Substitutions in an antibody Fv against a bacterial DUF1858 domain-containing protein

The starting design is an Fv modelled with both its heavy chain (HC) and light chain (LC) against a patch of helices and loops on a bacterial DUF1858 domain-containing protein. All structures and binding changes here come from computation, not experiment.

Target: MKYTKETLIGEVLDNDGSLGKYFMDMGMHCLGCPAARGESIEEACQVHGVSCDDLLEKLNANTK

Starting Fv: VH: EVQLVESGGGLVQPGGSLRLSCATSGYDPDIYYIHWVRQAPGKGLEWVASINLVIGETNYNQRFKGRFTISLDKSKRTAYLQMNSLRAEDTAVYYCASEISMVFAYWGQGTLVTVSS VL: DIQMTQSPSSLSASVGDRVTITCRASQSLYEYGLNLLHWYQQKPGKAPKVLISYADELQSGVPSRFSGSGSGTDFTLTISSLQPEDFATYYCQHIGDNTVTFGQGTKVEIK

Predicted complex (target, then binder):
Amino acid sequence: MKYTKETLIGEVLDNDGSLGKYFMDMGMHCLGCPAARGESIEEACQVHGVSCDDLLEKLNANTK
Amino acid sequence: EVQLVESGGGLVQPGGSLRLSCATSGYDPDIYYIHWVRQAPGKGLEWVASINLVIGETNYNQRFKGRFTISLDKSKRTAYLQMNSLRAEDTAVYYCASEISMVFAYWGQGTLVTVSS
Amino acid sequence: DIQMTQSPSSLSASVGDRVTITCRASQSLYEYGLNLLHWYQQKPGKAPKVLISYADELQSGVPSRFSGSGSGTDFTLTISSLQPEDFATYYCQHIGDNTVTFGQGTKVEIK
Repeated sequence: MKYTKETLIGEVLDNDGSLGKYFMDMGMHCLGCPAARGESIEEACQVHGVSCDDLLEKLNANTK
Repeated sequence: EVQLVESGGGLVQPGGSLRLSCATSGYDPDIYYIHWVRQAPGKGLEWVASINLVIGETNYNQRFKGRFTISLDKSKRTAYLQMNSLRAEDTAVYYCASEISMVFAYWGQGTLVTVSS
Repeated sequence: DIQMTQSPSSLSASVGDRVTITCRASQSLYEYGLNLLHWYQQKPGKAPKVLISYADELQSGVPSRFSGSGSGTDFTLTISSLQPEDFATYYCQHIGDNTVTFGQGTKVEIK
């Protein structure tokens, strides 16, 4: 599966739960919360001040 | 190098208030949280509160329910812990620590708060 | 809330001994393929220092005589050959949701 800026965090984790570490590394402590699960990768990157392209590269390189 | 220095500890009477400061110097882009952790004499570590440095979200140990408030002044690179309605059991060394990836990577030296008549 | 209990609360050991400390959590700490359990060392009069993250990942600069193992609810910190600088108190820690929890600590003393 190829993730994009519009992919929700919940969709990423439902596909491959082991990718949770990449979100925790940017300061997200509750990935199972409804607010976090409904957040797009782009929204999370904007809120936490990280490069969305860099995160997507890591996720797509390491996904099942 | 990242350094944290706590200040503001001292002797205070029961029912009193005290504000602790955690001044940070140095830069690490991976730091997302500042935490306060306390340790009563001869006892273990107890988490008090945290603040997210990017979005300002705060979290508290419910044991302190409304008595303690964490805050941040980004321009001074300083986090604060406001402690109200202090009790003898609040006597402890108070540490601030910065978090990288769920690890408390940098700690200050601690500041002693003594609550006694 | 998660409770964590360390065993033993204290121990006496000699330089060169193998030391084992356990941490038991009241519920599983395994989430998203990770054990959200960390180990810290605190020497008298000093702030704590992280040794191991995610149950078994040795932090940079920490000697290889330290190791962590376990999963779910039961975790172990091992010091393979105790050195004089290892006499300290050790804490397990969990960060989850909106809380941080420490174990009660294990004091390692010279025999």

Numbering is sequential along each chain and follows no antibody scheme. Target His29 is surrounded by HC Tyr33, HC Met102 and LC Ile95, and hydrogen bonds to HC Glu99. Target Met24 lies against HC Met102, LC Tyr32 and LC Leu36. HC Ser101 engages target Asp25, while CDR-H2 covers target Val47 and His48. Each variant is compared with the template, meaning the best design so far.

HC Tyr33Thr replaces a CDR-H1 ring that rests on target Gly27 and His29 and hydrogen bonds to the Gly27 backbone. The variant ranks lower. It cannot be placed reliably on the target, so it is only an inference that threonine is too short to do the same job.

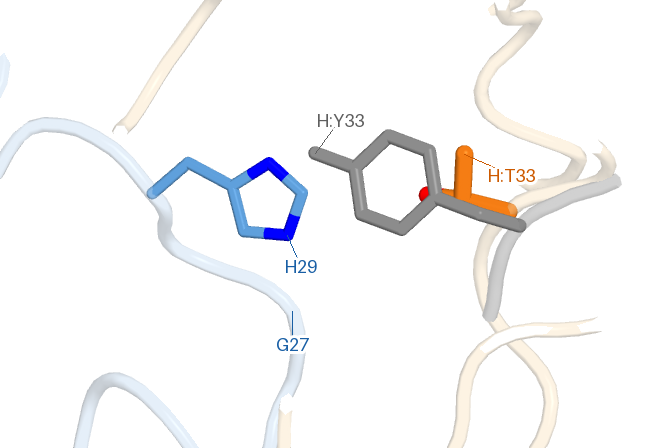
HC Tyr33Thr laid onto the template's pose, with the old side chain gray, the new one orange, and target Gly27 and His29 blue. In every panel, a dashed line is a polar contact in that particular model; a bond that most other predictions lack is treated as absent in the text.

HC Tyr33His tries a smaller ring against the same two target residues. Computed binding is about unchanged, and tyrosine stays. Histidine touches both but lacks the backbone hydrogen bond, which suggests that a flat ring supplies much of what this position needs.

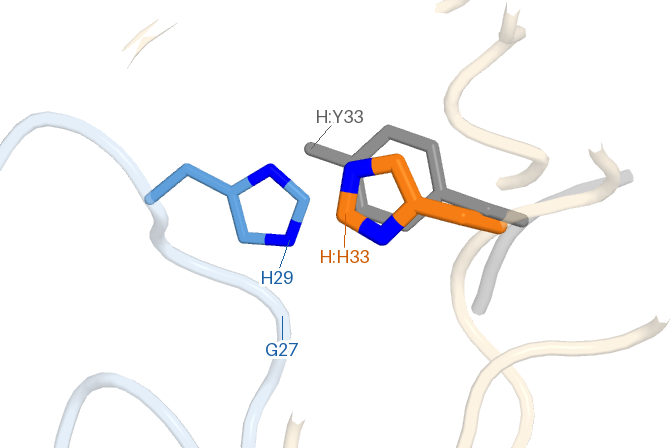
HC Tyr33His beside target Gly27 and His29.

Next door, HC Tyr32Lys changes a residue that leans on target Met26 and Gly27. This variant comes out ahead in the prediction and becomes the template. Lysine keeps both partners, and LC Tyr32 picks up target Gly20. The positive charge may suit nearby target Asp25, but no salt bridge appears, so the contacts leave the gain largely unexplained.

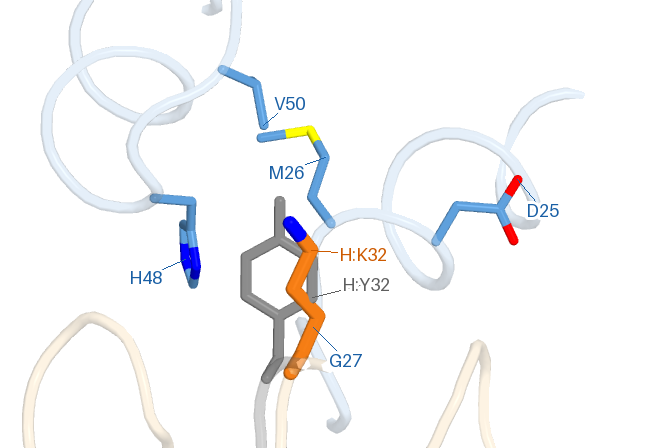
HC Tyr32Lys with target Asp25, Met26 and Gly27.

LC Gly33Glu adds an acidic side chain in CDR-L1, where glycine only grazes target Gly17. Computed binding goes up sharply, and the substitution is carried forward. Glutamate lies against target Gly17 and Ser18 and forms a salt bridge with target Lys64. The added surface and charge pairing presumably outweigh repulsion from target Asp16 close by.

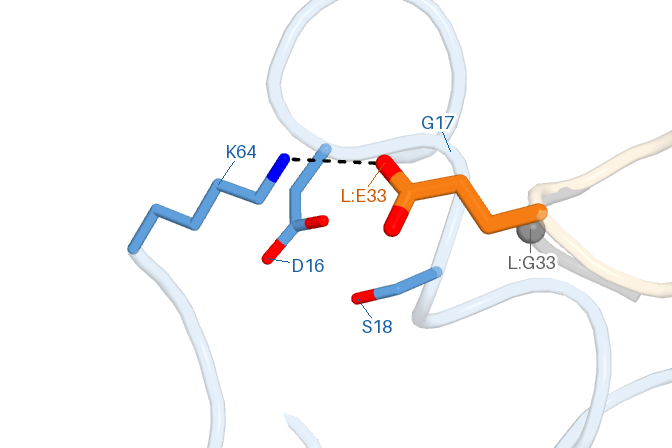
LC Gly33Glu among target Asp16, Gly17, Ser18 and Lys64.

LC Tyr32Leu swaps out a ring that contacts target Leu13, Gly20, Met24 and Leu31 and hydrogen bonds to the target Gly32 backbone. It underperforms in silico. Leucine retains target Leu13 and Leu31 and adds Gly17, but loses the rest, though LC Leu34 now reaches target Met24. Hydrophobicity alone seems a poor replacement for tyrosine's reach and hydroxyl.

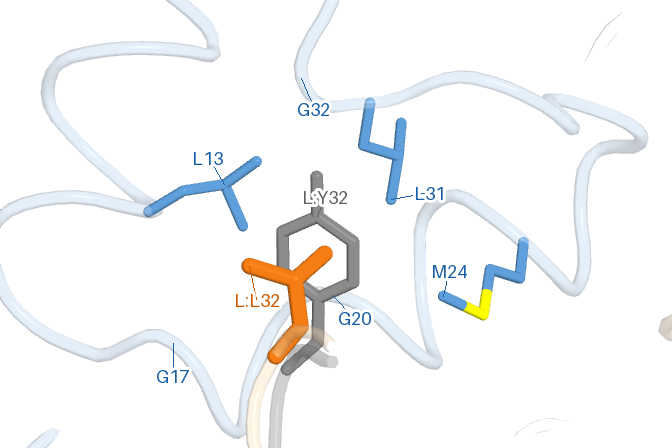
LC Tyr32Leu with target Leu13, Gly17, Gly20, Met24, Leu31 and Gly32.

LC Leu34Ile moves the branch point of a side chain resting on target Lys21. The substitution is predicted to destabilize the complex. Isoleucine contacts target Met24 instead, perhaps a poor trade because other binder residues already cover that methionine.

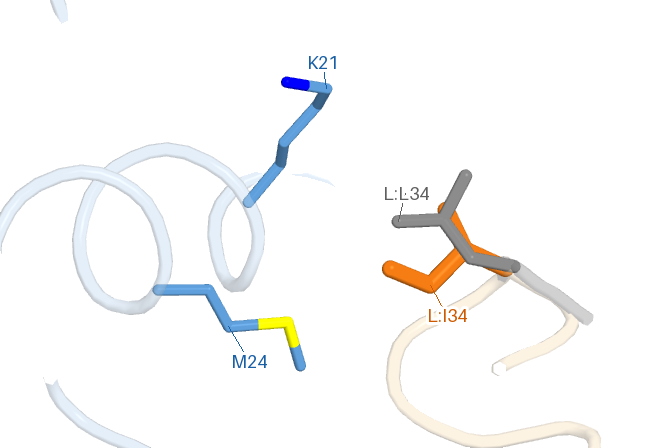
LC Leu34Ile near target Lys21 and Met24.

HC Tyr33Ile puts a branched aliphatic group in place of the ring on target Gly27 and His29. It ranks far lower. Isoleucine touches both without the backbone hydrogen bond. Elsewhere, CDR-L1 gains hydrogen bonds to the target backbone, while packing loosens at target Asp25 and Leu13. Since histidine loses the same bond at no clear cost, the missing ring is the likelier cause.

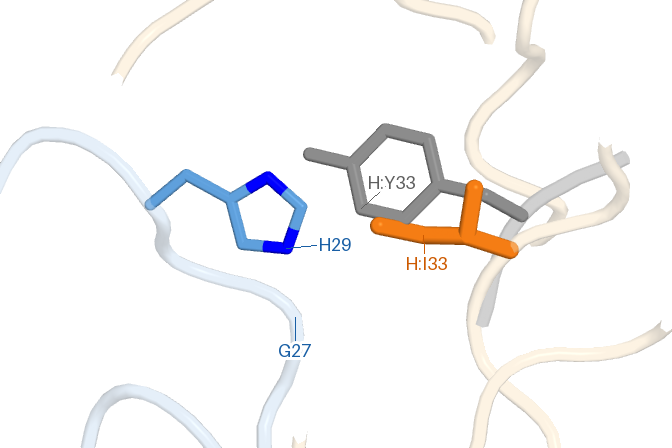
HC Tyr33Ile against target Gly27 and His29.

In CDR-H3, HC Ser101Lys replaces a serine that sits against target Asp25 and hydrogen bonds to it. Computed binding goes down. Despite the opposite charges, lysine touches the aspartate without a salt bridge, and LC Glu33 loses its own bridge to target Lys64. New hydrogen bonds, from LC Tyr54 to target Asp25 and from HC Lys32 to the target His48 backbone, apparently fail to compensate.

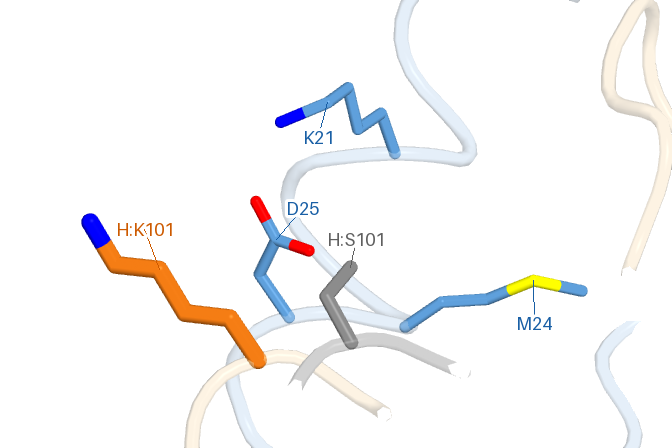
HC Ser101Lys with target Lys21, Met24 and Asp25.

HC Ser101Asn offers target Asp25 an amide in place of the hydroxyl. The variant comes out far behind in the prediction. Asparagine touches the aspartate but makes no hydrogen bond to it. The same new bonds appear elsewhere as with lysine, and LC Asp97 leaves target Cys30. Being polar is probably insufficient without serine's geometry.

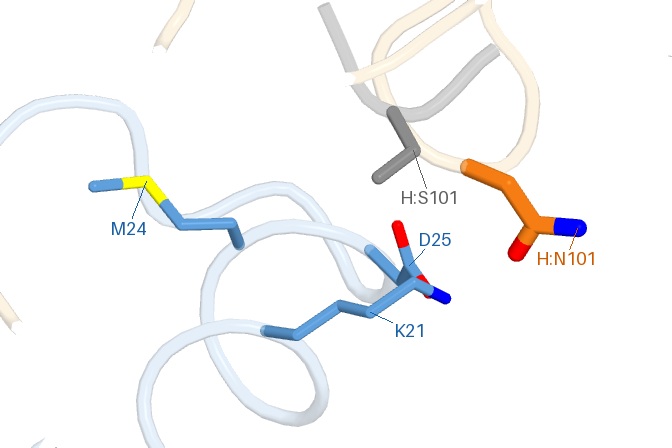
HC Ser101Asn with target Lys21, Met24 and Asp25.

One variant combines HC Val54Tyr, HC Met102Leu and LC Leu36Ile. The valine touches target His48, the methionine target Met24 and His29, and the leucine target Met24. Together they rank lower. Tyrosine spreads over target Val47, His48 and Gly49, and the other two keep their partners, but HC Ser101 loses its packing on target Asp25 and LC Ile95 leaves target His29. The central fit may suffer, though no single substitution can be blamed.

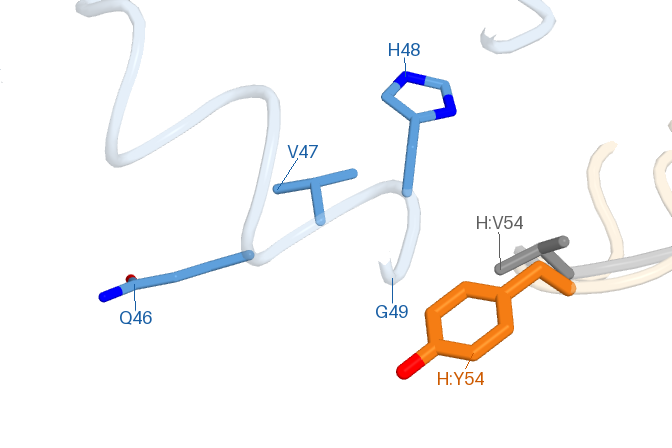
HC Val54Tyr beside target Gln46, Val47, His48 and Gly49.

HC Ser101Trp puts a large ring where serine bonds to target Asp25. It underperforms the template in silico. Tryptophan meets the aspartate without a hydrogen bond. Among other shifts, LC Tyr32 gives up target Met24 and Gly32 and bonds to target Arg37, suggesting that the bulk also disturbs the wider interface.

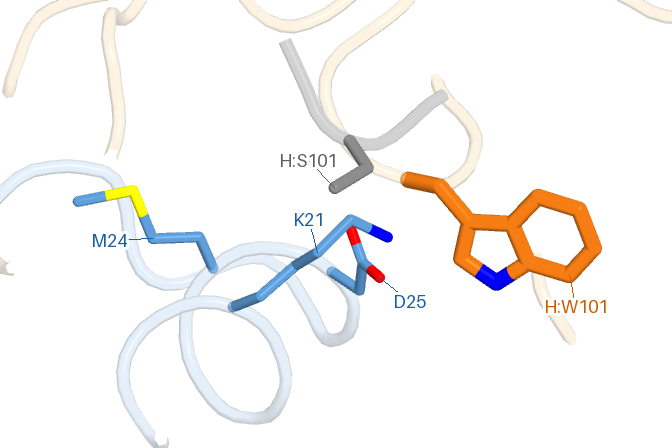
HC Ser101Trp with target Lys21, Met24 and Asp25.

LC Tyr32Met, LC Leu34Phe and LC Gly96Ala come together. The tyrosine spans target Leu13, Gly20, Met24 and Leu31, the leucine meets target Lys21, and the glycine brushes target His29. Computed binding drops. Methionine reaches only target Gly17 and Leu31, phenylalanine covers target Ser18, Lys21 and Met24, and alanine finds no consistent partner. LC Asn98 gains a hydrogen bond to target His29, while LC Asp97 loses target Cys30. Removing the tyrosine is a plausible cost, given the leucine result, but is not isolated here.

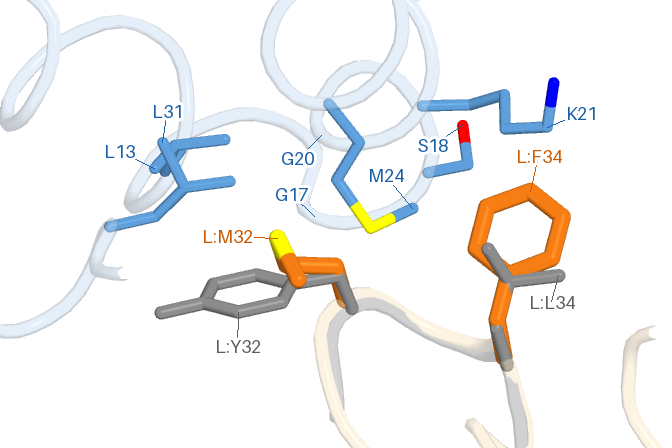
LC Tyr32Met and Leu34Phe with target Gly17, Ser18, Lys21, Met24 and Leu31.

HC Ser101Gly removes the side chain that bonds to target Asp25. This is predicted to destabilize the complex greatly. Glycine hardly reaches the aspartate, which bonds to LC Tyr54 instead. All four replacements, large or small, lose serine's hydrogen bond, making that the likeliest shared cause. Glycine may also loosen the loop.

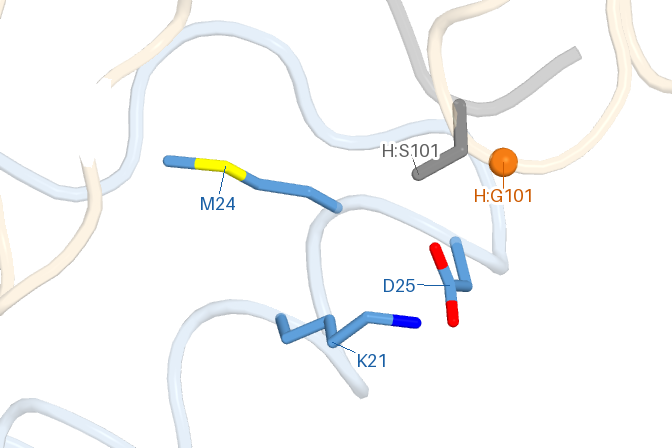
HC Ser101Gly with target Lys21, Met24 and Asp25.

HC Ile55Tyr enlarges a CDR-H2 residue lying on target Val47. It ranks about level, so the template stands. Tyrosine keeps that contact and finds no new partner. CDR-L1 meanwhile trades some contacts, including the salt bridge to target Lys64, for new hydrogen bonds, and these changes may cancel out.

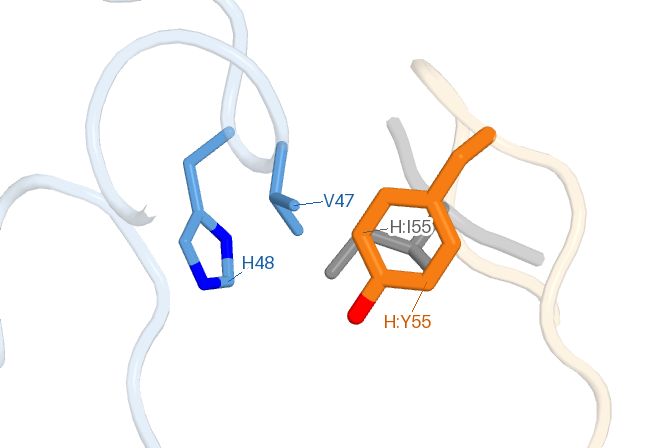
HC Ile55Tyr near target Val47 and His48.

HC Tyr33Trp, HC Val54Ile and HC Ile55Pro jointly alter the ring on target Gly27 and His29 and the residues on target His48 and Val47. The variant outperforms the template in silico, and all three are carried forward. Tryptophan preserves tyrosine's packing and backbone bond and adds a hydrogen bond to target His29. Isoleucine and proline keep their predecessors' partners, and HC Asn52 now bonds to the target Gly27 backbone. A larger ring fits the earlier pattern, and proline may stiffen CDR-H2, but the credit belongs to the set.

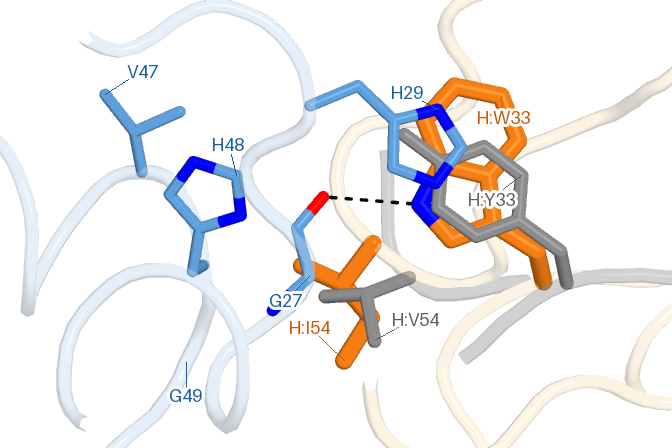
HC Tyr33Trp and Val54Ile with target Gly27, His29, Val47, His48 and Gly49.

HC Asn52Leu replaces the amide making that new bond to target Gly27. Computed binding holds roughly steady, and asparagine stays. Leucine only skims target Gly27 and His48, so the bond probably contributes little on balance.

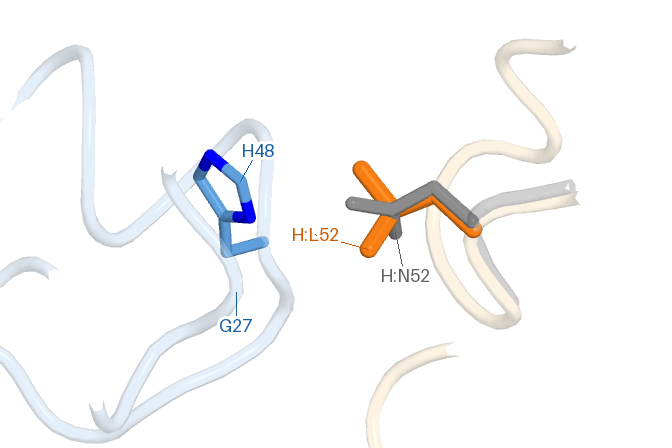
HC Asn52Leu near target Gly27 and His48.

The best design overall carries HC Tyr32Lys, Tyr33Trp, Val54Ile and Ile55Pro with LC Gly33Glu. It ranks far higher than the start, and its interface is predicted with confidence.

Final Fv: VH: EVQLVESGGGLVQPGGSLRLSCATSGYDPDIKWIHWVRQAPGKGLEWVASINLIPGETNYNQRFKGRFTISLDKSKRTAYLQMNSLRAEDTAVYYCASEISMVFAYWGQGTLVTVSS VL: DIQMTQSPSSLSASVGDRVTITCRASQSLYEYELNLLHWYQQKPGKAPKVLISYADELQSGVPSRFSGSGSGTDFTLTISSLQPEDFATYYCQHIGDNTVTFGQGTKVEIK

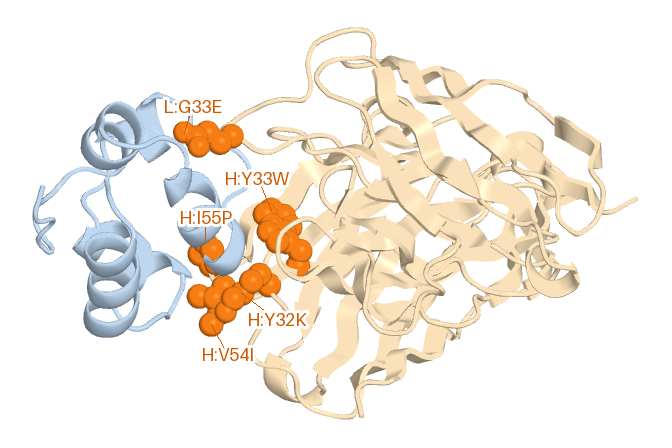
The whole final complex, with the target pale blue, the binder pale orange and side chains that differ from the start as orange spheres.

For this target, the predictions favor an aromatic ring at HC 33 over target Gly27 and His29, serine at HC 101 to bond with target Asp25, and tyrosine at LC 32 across the hydrophobic patch of target Leu13, Met24 and Leu31. HC Glu99, HC Met102 and LC Leu36 complete the modelled core around target His29 and Met24, though none is tested alone.

Around that core, they favor lysine over tyrosine at HC 32, leucine over isoleucine at LC 34, and especially glutamate over glycine at LC 33. That glutamate still touches target Ser18 in the final model but lacks the bridge to target Lys64, so its benefit may not rest on charge pairing alone. HC 52 and HC 55 appear more tolerant. The predictions argue against threonine or isoleucine at HC 33, against a nonaromatic residue at LC 32, and against giving up the serine hydrogen bond, even for a complementary charge.